# Side-chain replacements in a minibinder against a MarR family regulator

Target, a bacterial MarR family transcriptional regulator: MGDRYEELKEVLSANEALAIICYNKYHHKGLINCTRVSEMIKVPINKVKDTCVKLEEMKVLKIHRTGYDMEVEMLDQDDTHTRHIIDEVIWDNKQEYGKIYKKLITAELVDFMNYMK

Starting binder, 68 residues: SKEEKVEAFKKRAKELSEIPPFQEPLMKKMIKAMEFYEKNDYEKFEKEFLKGIKEWEKAADKYFKENF

A model of the two together, with the target as the first chain:
Amino acid sequence: MGDRYEELKEVLSANEALAIICYNKYHHKGLINCTRVSEMIKVPINKVKDTCVKLEEMKVLKIHRTGYDMEVEMLDQDDTHTRHIIDEVIWDNKQEYGKIYKKLITAELVDFMNYMK
Amino acid sequence: SKEEKVEAFKKRAKELSEIPPFQEPLMKKMIKAMEFYEKNDYEKFEKEFLKGIKEWEKAADKYFKENF
């Protein structure tokens, strides 16, 4: 449990993992497109996919593969250890998480502006 | 339809006003942008909306600095 905690914290601290957490919390309850994550935070798609595989192995998310796309769904962590670790990771990485949050919401606002046009 | 998009805009503005308390600068620009949108001035709509996004980004920076 202790070694698993430290491993999970390390994986979740990656920018692509923080972006998935943020996406789930403030934008999208459901399928999160890994290509979109890669584009928003400028992380190579293969790194995003590798991180998602690790997170699925650790039961944080479920991967849905449709052709070339990978979409992920954050598993609903009750009041479990994982939920507390996620909160701790957000707090420990609050500056980077804030930058990611800003990028995510800005992209959503731009998409909405373009939808209006 | 344009009417459907205006209603979607109003709904989205309401949703944004209910999450973090830094929404006021964005709301001011969204209101102005909607005035242009209703006049079919989509260029000025976009210009004002982008100003709102920039003001929101400044407010978001302040929020995370003060609350995290």
């Amino acid at each position: 449990m202790g070694d698993r905690y430290e491993e999970l914290k390390e994986v979740l601290s990656a920018n692509e993992a923080l972006a998935i957490i943020c996406y789930n919390k403030y934008h999208h309850k459901g399928l999160i497109n890994c290509t979109r994550v890669s584009e928003m935070i400028k992380v190579p798609i293969n790194k995003v996919k590798d991180t998602c595989v690790k997170l699925e192995e650790m039961k944080v998310l479920k991967i849905h593969r449709t052709g070339y796309d990978m979409e992920v769904e954050m598993l609903d962590q009750d009041d479990t250890h994982t939920r507390h670790i996620i909160d701790e990771v957000i707090w420990d990485n609050k500056q980077e998480y804030g930058k990611i949050y800003k990028k995510l919401i800005t992209a959503e606002l731009v998409d909405f502006m373009n939808y209006m046009k | 339809s344009k009417e459907e998009k205006v209603e979607a805009f109003k709904k989205r503005a309401k949703e944004l006003s209910e999450i973090p308390p830094f929404q006021e600068p964005l709301m001011k620009k969204m209101i102005k942008a909607m005035e242009f949108y209703e006049k079919n001035d989509y260029e000025k709509f976009e210009k004002e909306f982008l100003k709102g996004i920039k003001e929101w980004e400044k407010a978001a920076d302040k929020y995370f600095k003060e609350n995290f």

The starting site was a largely helical stretch of the target, from W91 to K117. The binder's third helix ran along it, while the first and second helices met it toward target M116. All structures and binding outcomes were computational predictions, not measurements. Each mutant was made from the best design so far, and its replacements were carried forward only where stated.

## Y37F and F64L

With Y37F and F64L, predicted target engagement was comparable to that of the starting design. In binder helix 2, F37 still touched target M116 but lacked the hydroxyl that had hydrogen-bonded to its backbone. In helix 3, the smaller L64 kept target G98 and lost Y101. A new bond from binder K5 to the target M116 backbone may have compensated.

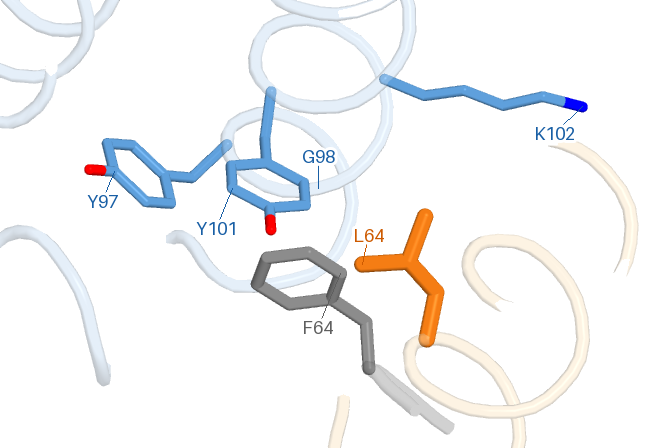
F64L beside target Y97, G98, Y101 and K102, with the old side chain gray, the new one orange and target residues blue. Dashes in these pictures mark polar contacts in a single prediction; only those that persist from model to model count as bonds in the text.

## K5E, F9V, R12N and P20M

Carrying K5E, F9V, R12N and P20M, the binder was predicted to bind less readily. In helix 1, E5 lost the hydrogen bond to the target Y115 backbone, V9 lost target M116, and N12 gave up both the salt bridge to target E108 and contact with F112. The binder's loop residue M20 gained packing against target Y101, but the combined helix 1 losses probably outweighed it.

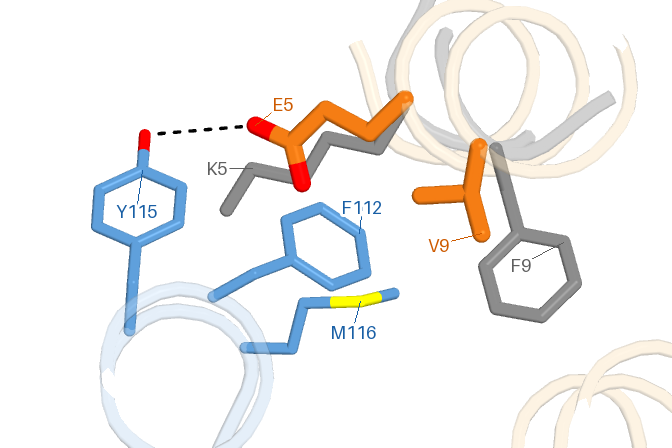
K5E and F9V near target F112, Y115 and M116, with the old binder overlaid on the new pose.

## E46Q and L50M

Relative to the starting design, E46Q and L50M gave an equivalent predicted binder. In helix 3, Q46 exchanged a salt bridge with target K117 for a hydrogen bond, and M50 covered target M113 as leucine had. Both replacements largely preserved the local chemistry.

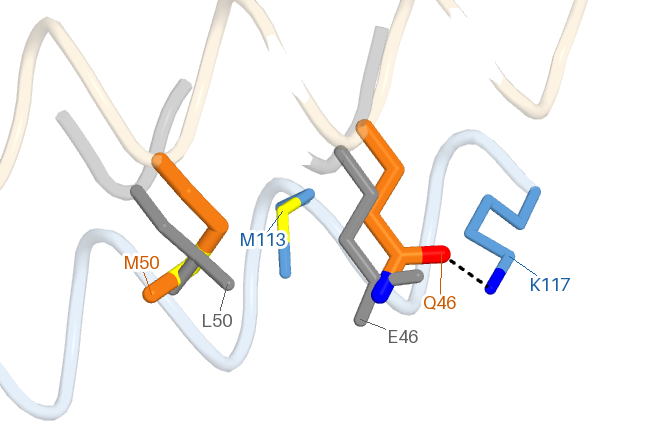
E46Q and L50M beside target M113 and K117.

## F45I

The F45I mutant was predicted to associate far less readily than the starting design. In binder helix 3, F45 had lain against target M113, M116 and K117. With isoleucine, the complex could not be modelled reliably, so new contacts were unknown. The shorter, branched side chain may have failed to fill the ring's space or to support the binder's fold.

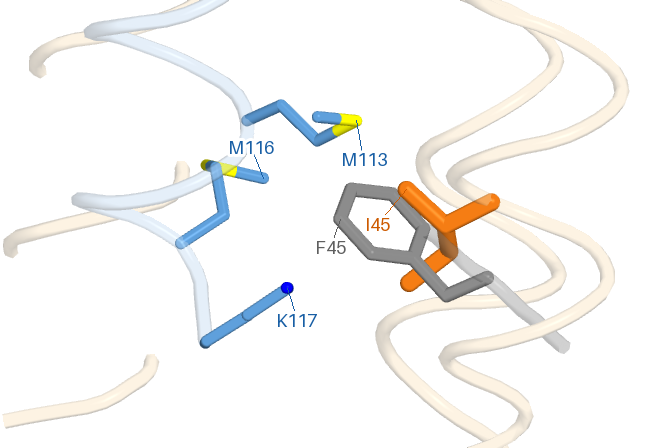
F45I with target M113, M116 and K117.

## E46K

E46K left predicted engagement about level. Binder K46 retained target M113 but lost the salt bridge and packing with K117, as expected for like charges. Binder F45 also lost that lysine. The ion pair therefore appeared dispensable.

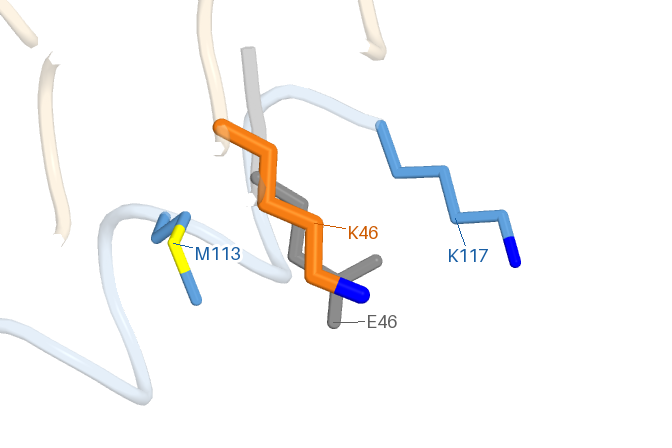
E46K next to target M113 and K117.

## F9V and R12Y

With F9V and R12Y, the binder was expected to bind much as before. V9 kept target F112 and M116. Y12 traded the salt bridge for packing against target E108 and L109, and retained F112. Unlike the earlier asparagine, tyrosine stayed on the target surface, which may have offset the lost charge.

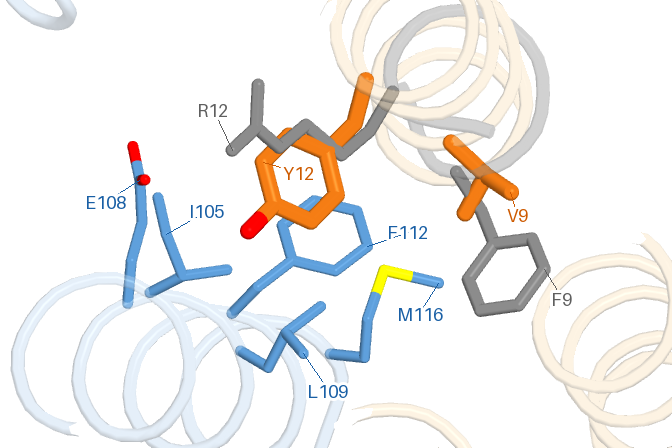
R12Y and F9V among target I105, E108, L109, F112 and M116.

## E57Q and F64W

E57Q and F64W together made a better predicted binder. In helix 3, Q57 preserved the glutamate's contact with target K102 and hydrogen bond to T106. W64 kept target G98 and Y101, reached Y97, and hydrogen-bonded to the K94 backbone. Indole offers a broader face and an NH donor, a plausible source of the gain, although neither replacement was tested alone. Both were carried forward into the best design so far.

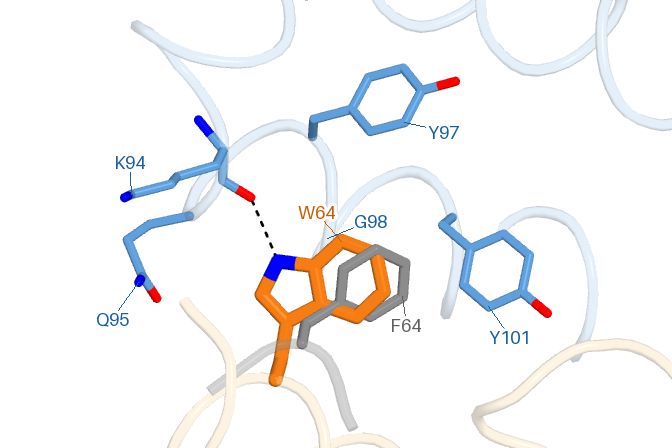
F64W beside target K94, Q95, Y97, G98 and Y101.

## F9H and F49Y

The mutant with F9H and F49Y was predicted to associate as readily as the best design so far. H9 kept target F112 and added M116, while Y49, in helix 3, retained target L109 and M113. Keeping a ring at each position apparently accommodated the added polarity.

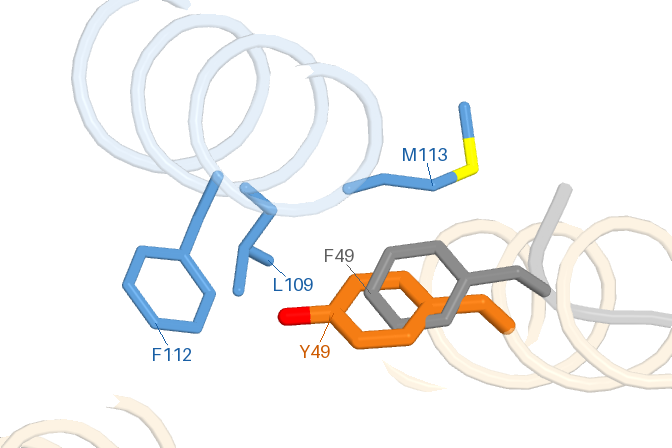
F49Y near target L109, F112 and M113.

## R12K and Y37H

After R12K and Y37H, computed engagement was essentially unchanged. K12 still touched target F112 but formed no salt bridge with E108, again suggesting that this pair was optional. H37 reproduced the tyrosine's packing and backbone hydrogen bond at target M116.

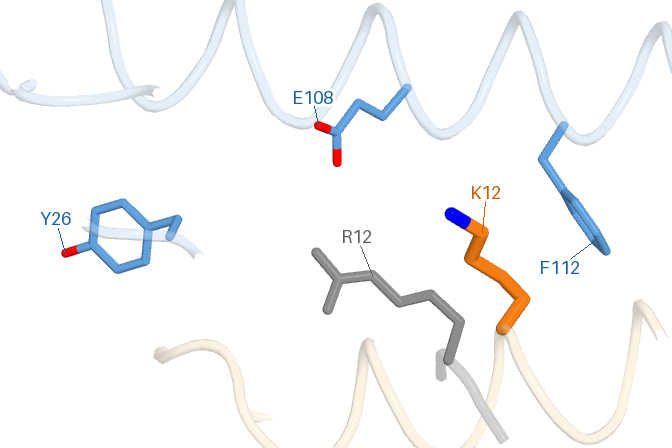
R12K with target Y26, E108 and F112.

## E46F

With E46F, the binder was predicted to bind less readily. F46 contacted target M113 and K117 without the salt bridge, and binder D61 lost packing with target K102. Since glutamine and lysine had been tolerated, the missing bridge was an insufficient explanation. A rigid hydrophobic ring may have suited this position less than a flexible polar chain.

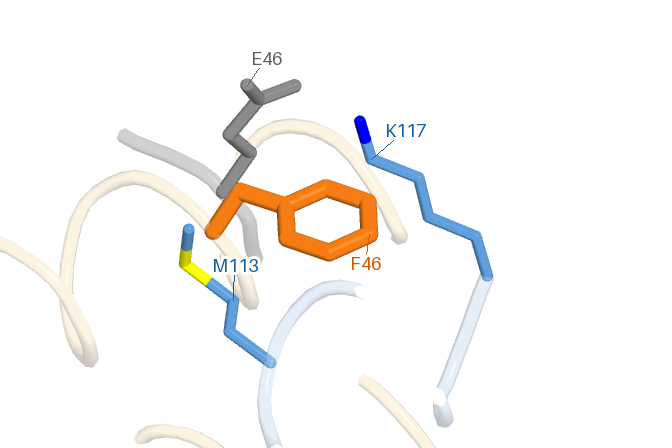
E46F beside target M113 and K117.

## Y37L

Relative to the best design so far, Y37L gave an equivalent predicted binder. L37 stayed against target M116 without the backbone hydrogen bond, and binder R12 lost target F112. As with phenylalanine, nonpolar contact seemed sufficient at position 37.

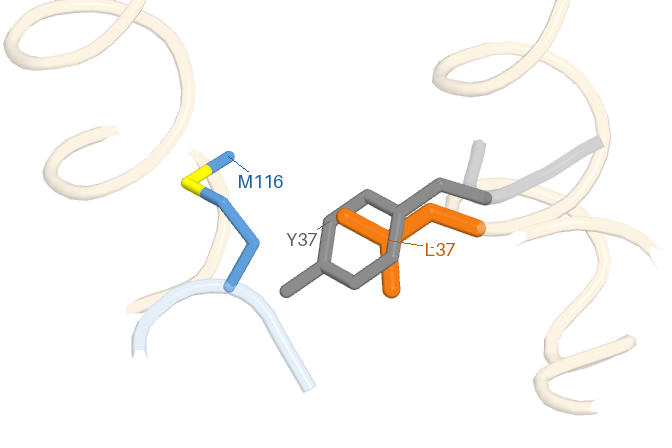
Y37L next to target M116.

## F49K

The F49K mutant was predicted to associate much less readily. K49 kept target M113 but lost L109. Binder K5 and Y37 lost their hydrogen bonds to the target backbone, and binder F45 lost target M113. A charge in this hydrophobic patch, where tyrosine had been accepted, probably disturbed the surrounding interface.

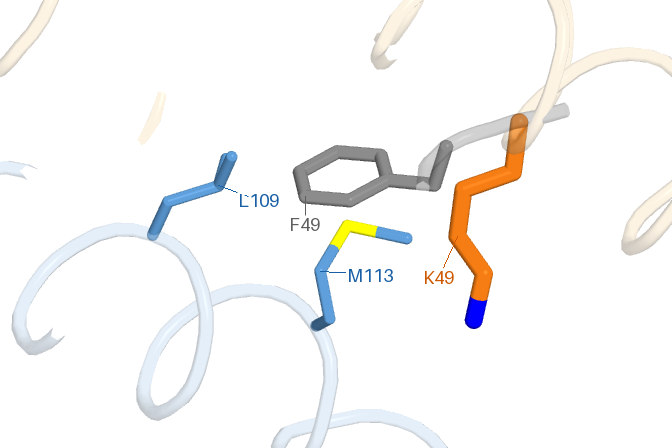
F49K with target L109 and M113.

## I53L

I53L had little effect on predicted engagement. In binder helix 3, leucine retained target L109 and exchanged V110 for T106. The two isomers apparently supplied similar hydrophobic cover.

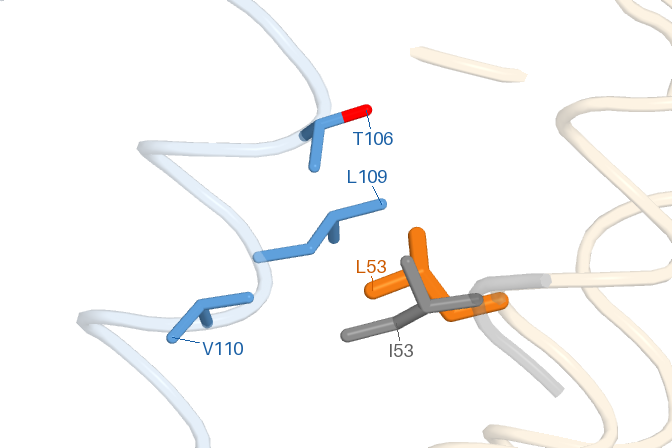
I53L near target T106, L109 and V110.

## V6I, Y37E, L50S and A60G

Carrying V6I, Y37E, L50S and A60G, the binder was expected to bind less readily. I6, like valine, only grazed target M116. E37 placed a charge against that methionine and lost the backbone bond, S50 nearly let go of target M113, and G60 lost a marginal contact with target K102. Reduced hydrophobic cover and a helix-weakening glycine were plausible causes, but could not be separated.

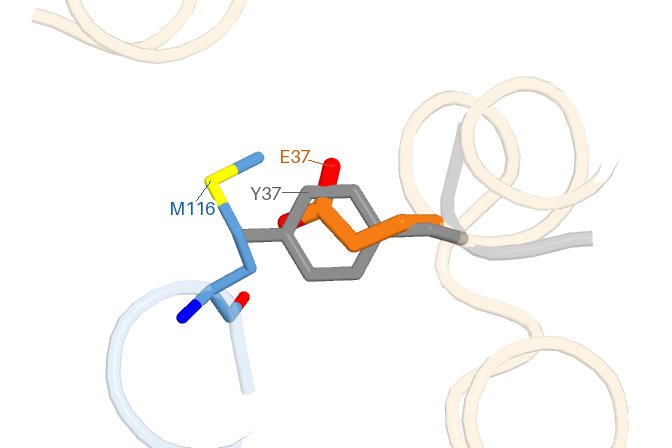
Y37E beside target M116.

## E46I, F49M, Q57Y and W64T

E46I, F49M, Q57Y and W64T made a far poorer predicted binder. No dependable binding geometry emerged. The replacements removed helix 3 side chains that had formed a salt bridge to target K117, packed against L109 and M113, and hydrogen-bonded to T106 and K94. Losing two aromatic rings may have mattered, but no single cause was isolated.

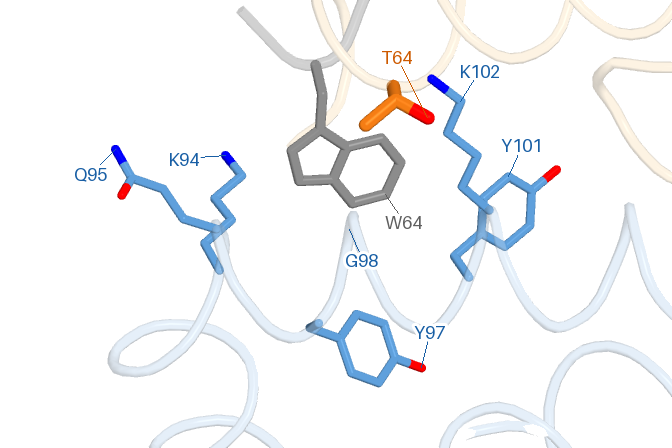
W64T with target K94, Q95, Y97, G98, Y101 and K102.

## P21S and F22Y

The mutant with P21S and F22Y was predicted to associate less readily than the best design so far. In the binder's first loop, S21 lost the proline's contact with target Y101, while Y22 moved closer to that ring. This exchange did not clearly explain the decline; removing proline may have loosened the loop.

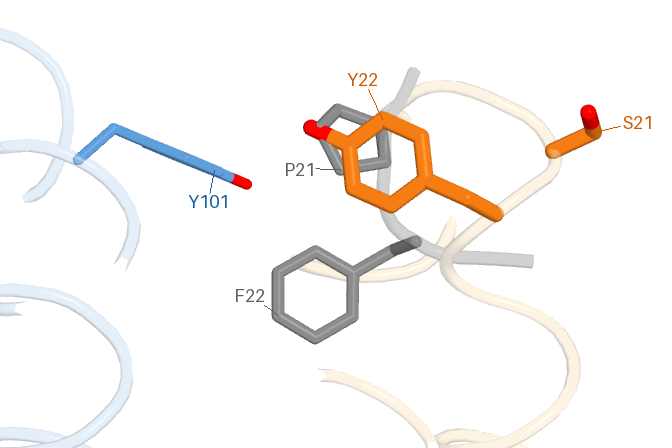
F22Y and P21S near target Y101, with the old binder overlaid on the new pose.

## P20F

P20F improved predicted engagement. The loop proline had made no lasting target contact, whereas F20 lay against target Y26 and Y101. Binder Q23 also gained a hydrogen bond to target Y101. The new ring probably helped by extending the interface across two tyrosines, and P20F was carried forward.

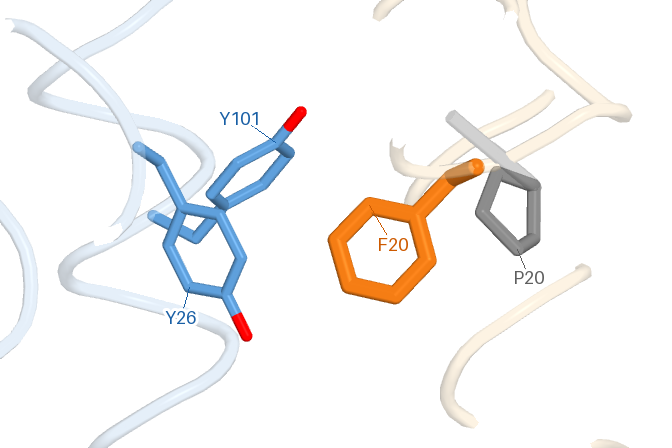
P20F beside target Y26 and Y101.

## A8G, I19H, Q23E and Y37M

With A8G, I19H, Q23E and Y37M, the binder was predicted to bind more readily. At the end of helix 1, H19 kept the isoleucine's contact with target Y26 and added hydrogen bonds to the Y26 backbone and to Y101. E23 retained the bond to target Y101 but lost packing there. M37 covered target M116 without a hydrogen bond, and G8 gave up a faint contact with target F112, which binder M34 and F49 now touched. The histidine's bonds offered a likely, though unisolated, explanation. All four replacements were kept.

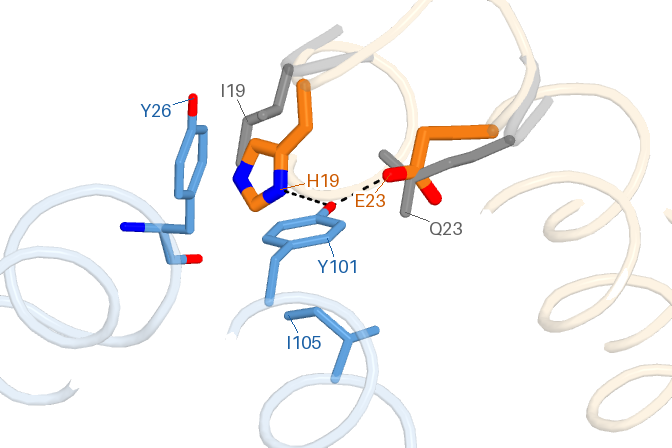
I19H and Q23E near target Y26, Y101 and I105.

## Final design and interface requirements

The last mutant was the best overall, with the sequence: SKEEKVEGFKKRAKELSEHFPFEEPLMKKMIKAMEFMEKNDYEKFEKEFLKGIKEWQKAADKYWKENF

It combined A8G, I19H, P20F, Q23E, Y37M, E57Q and F64W. Its interface was modelled with confidence, and its predicted binding was far better than that of the starting design.

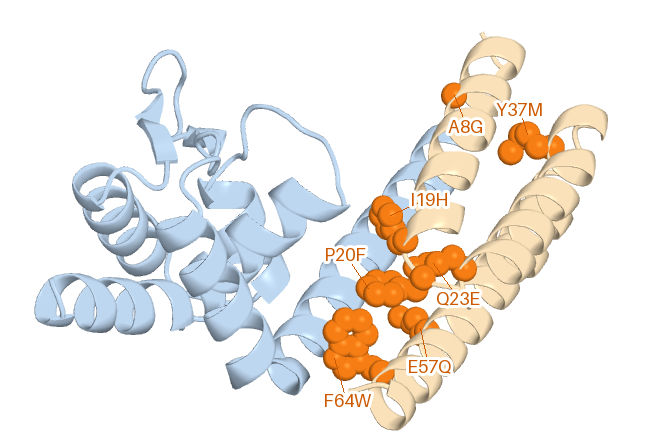
The final complex, with the target pale blue, the binder pale orange and side chains differing from the start as orange spheres.

The predictions favored a hydrophobic center over target L109, F112, M113 and M116, with aromatic residues at binder positions 45 and 49, leucine or methionine at 50, and isoleucine or leucine at 53. Binder K5 and W56 also contacted the target, although their individual contributions were not tested.

Toward target K94 to Y101 and Y26, the favored designs carried W64 and F20, with hydrogen-bonding side chains at binder positions 19, 23 and 57. Position 37 accepted several uncharged residues, and the salt bridges from positions 12 and 46 appeared optional.

The predictions argued against isoleucine at binder position 45, lysine at 49 and phenylalanine at 46. Less specifically, they disfavored changing P21 and F22 together, or removing several contacts at once along helix 1 or helix 3.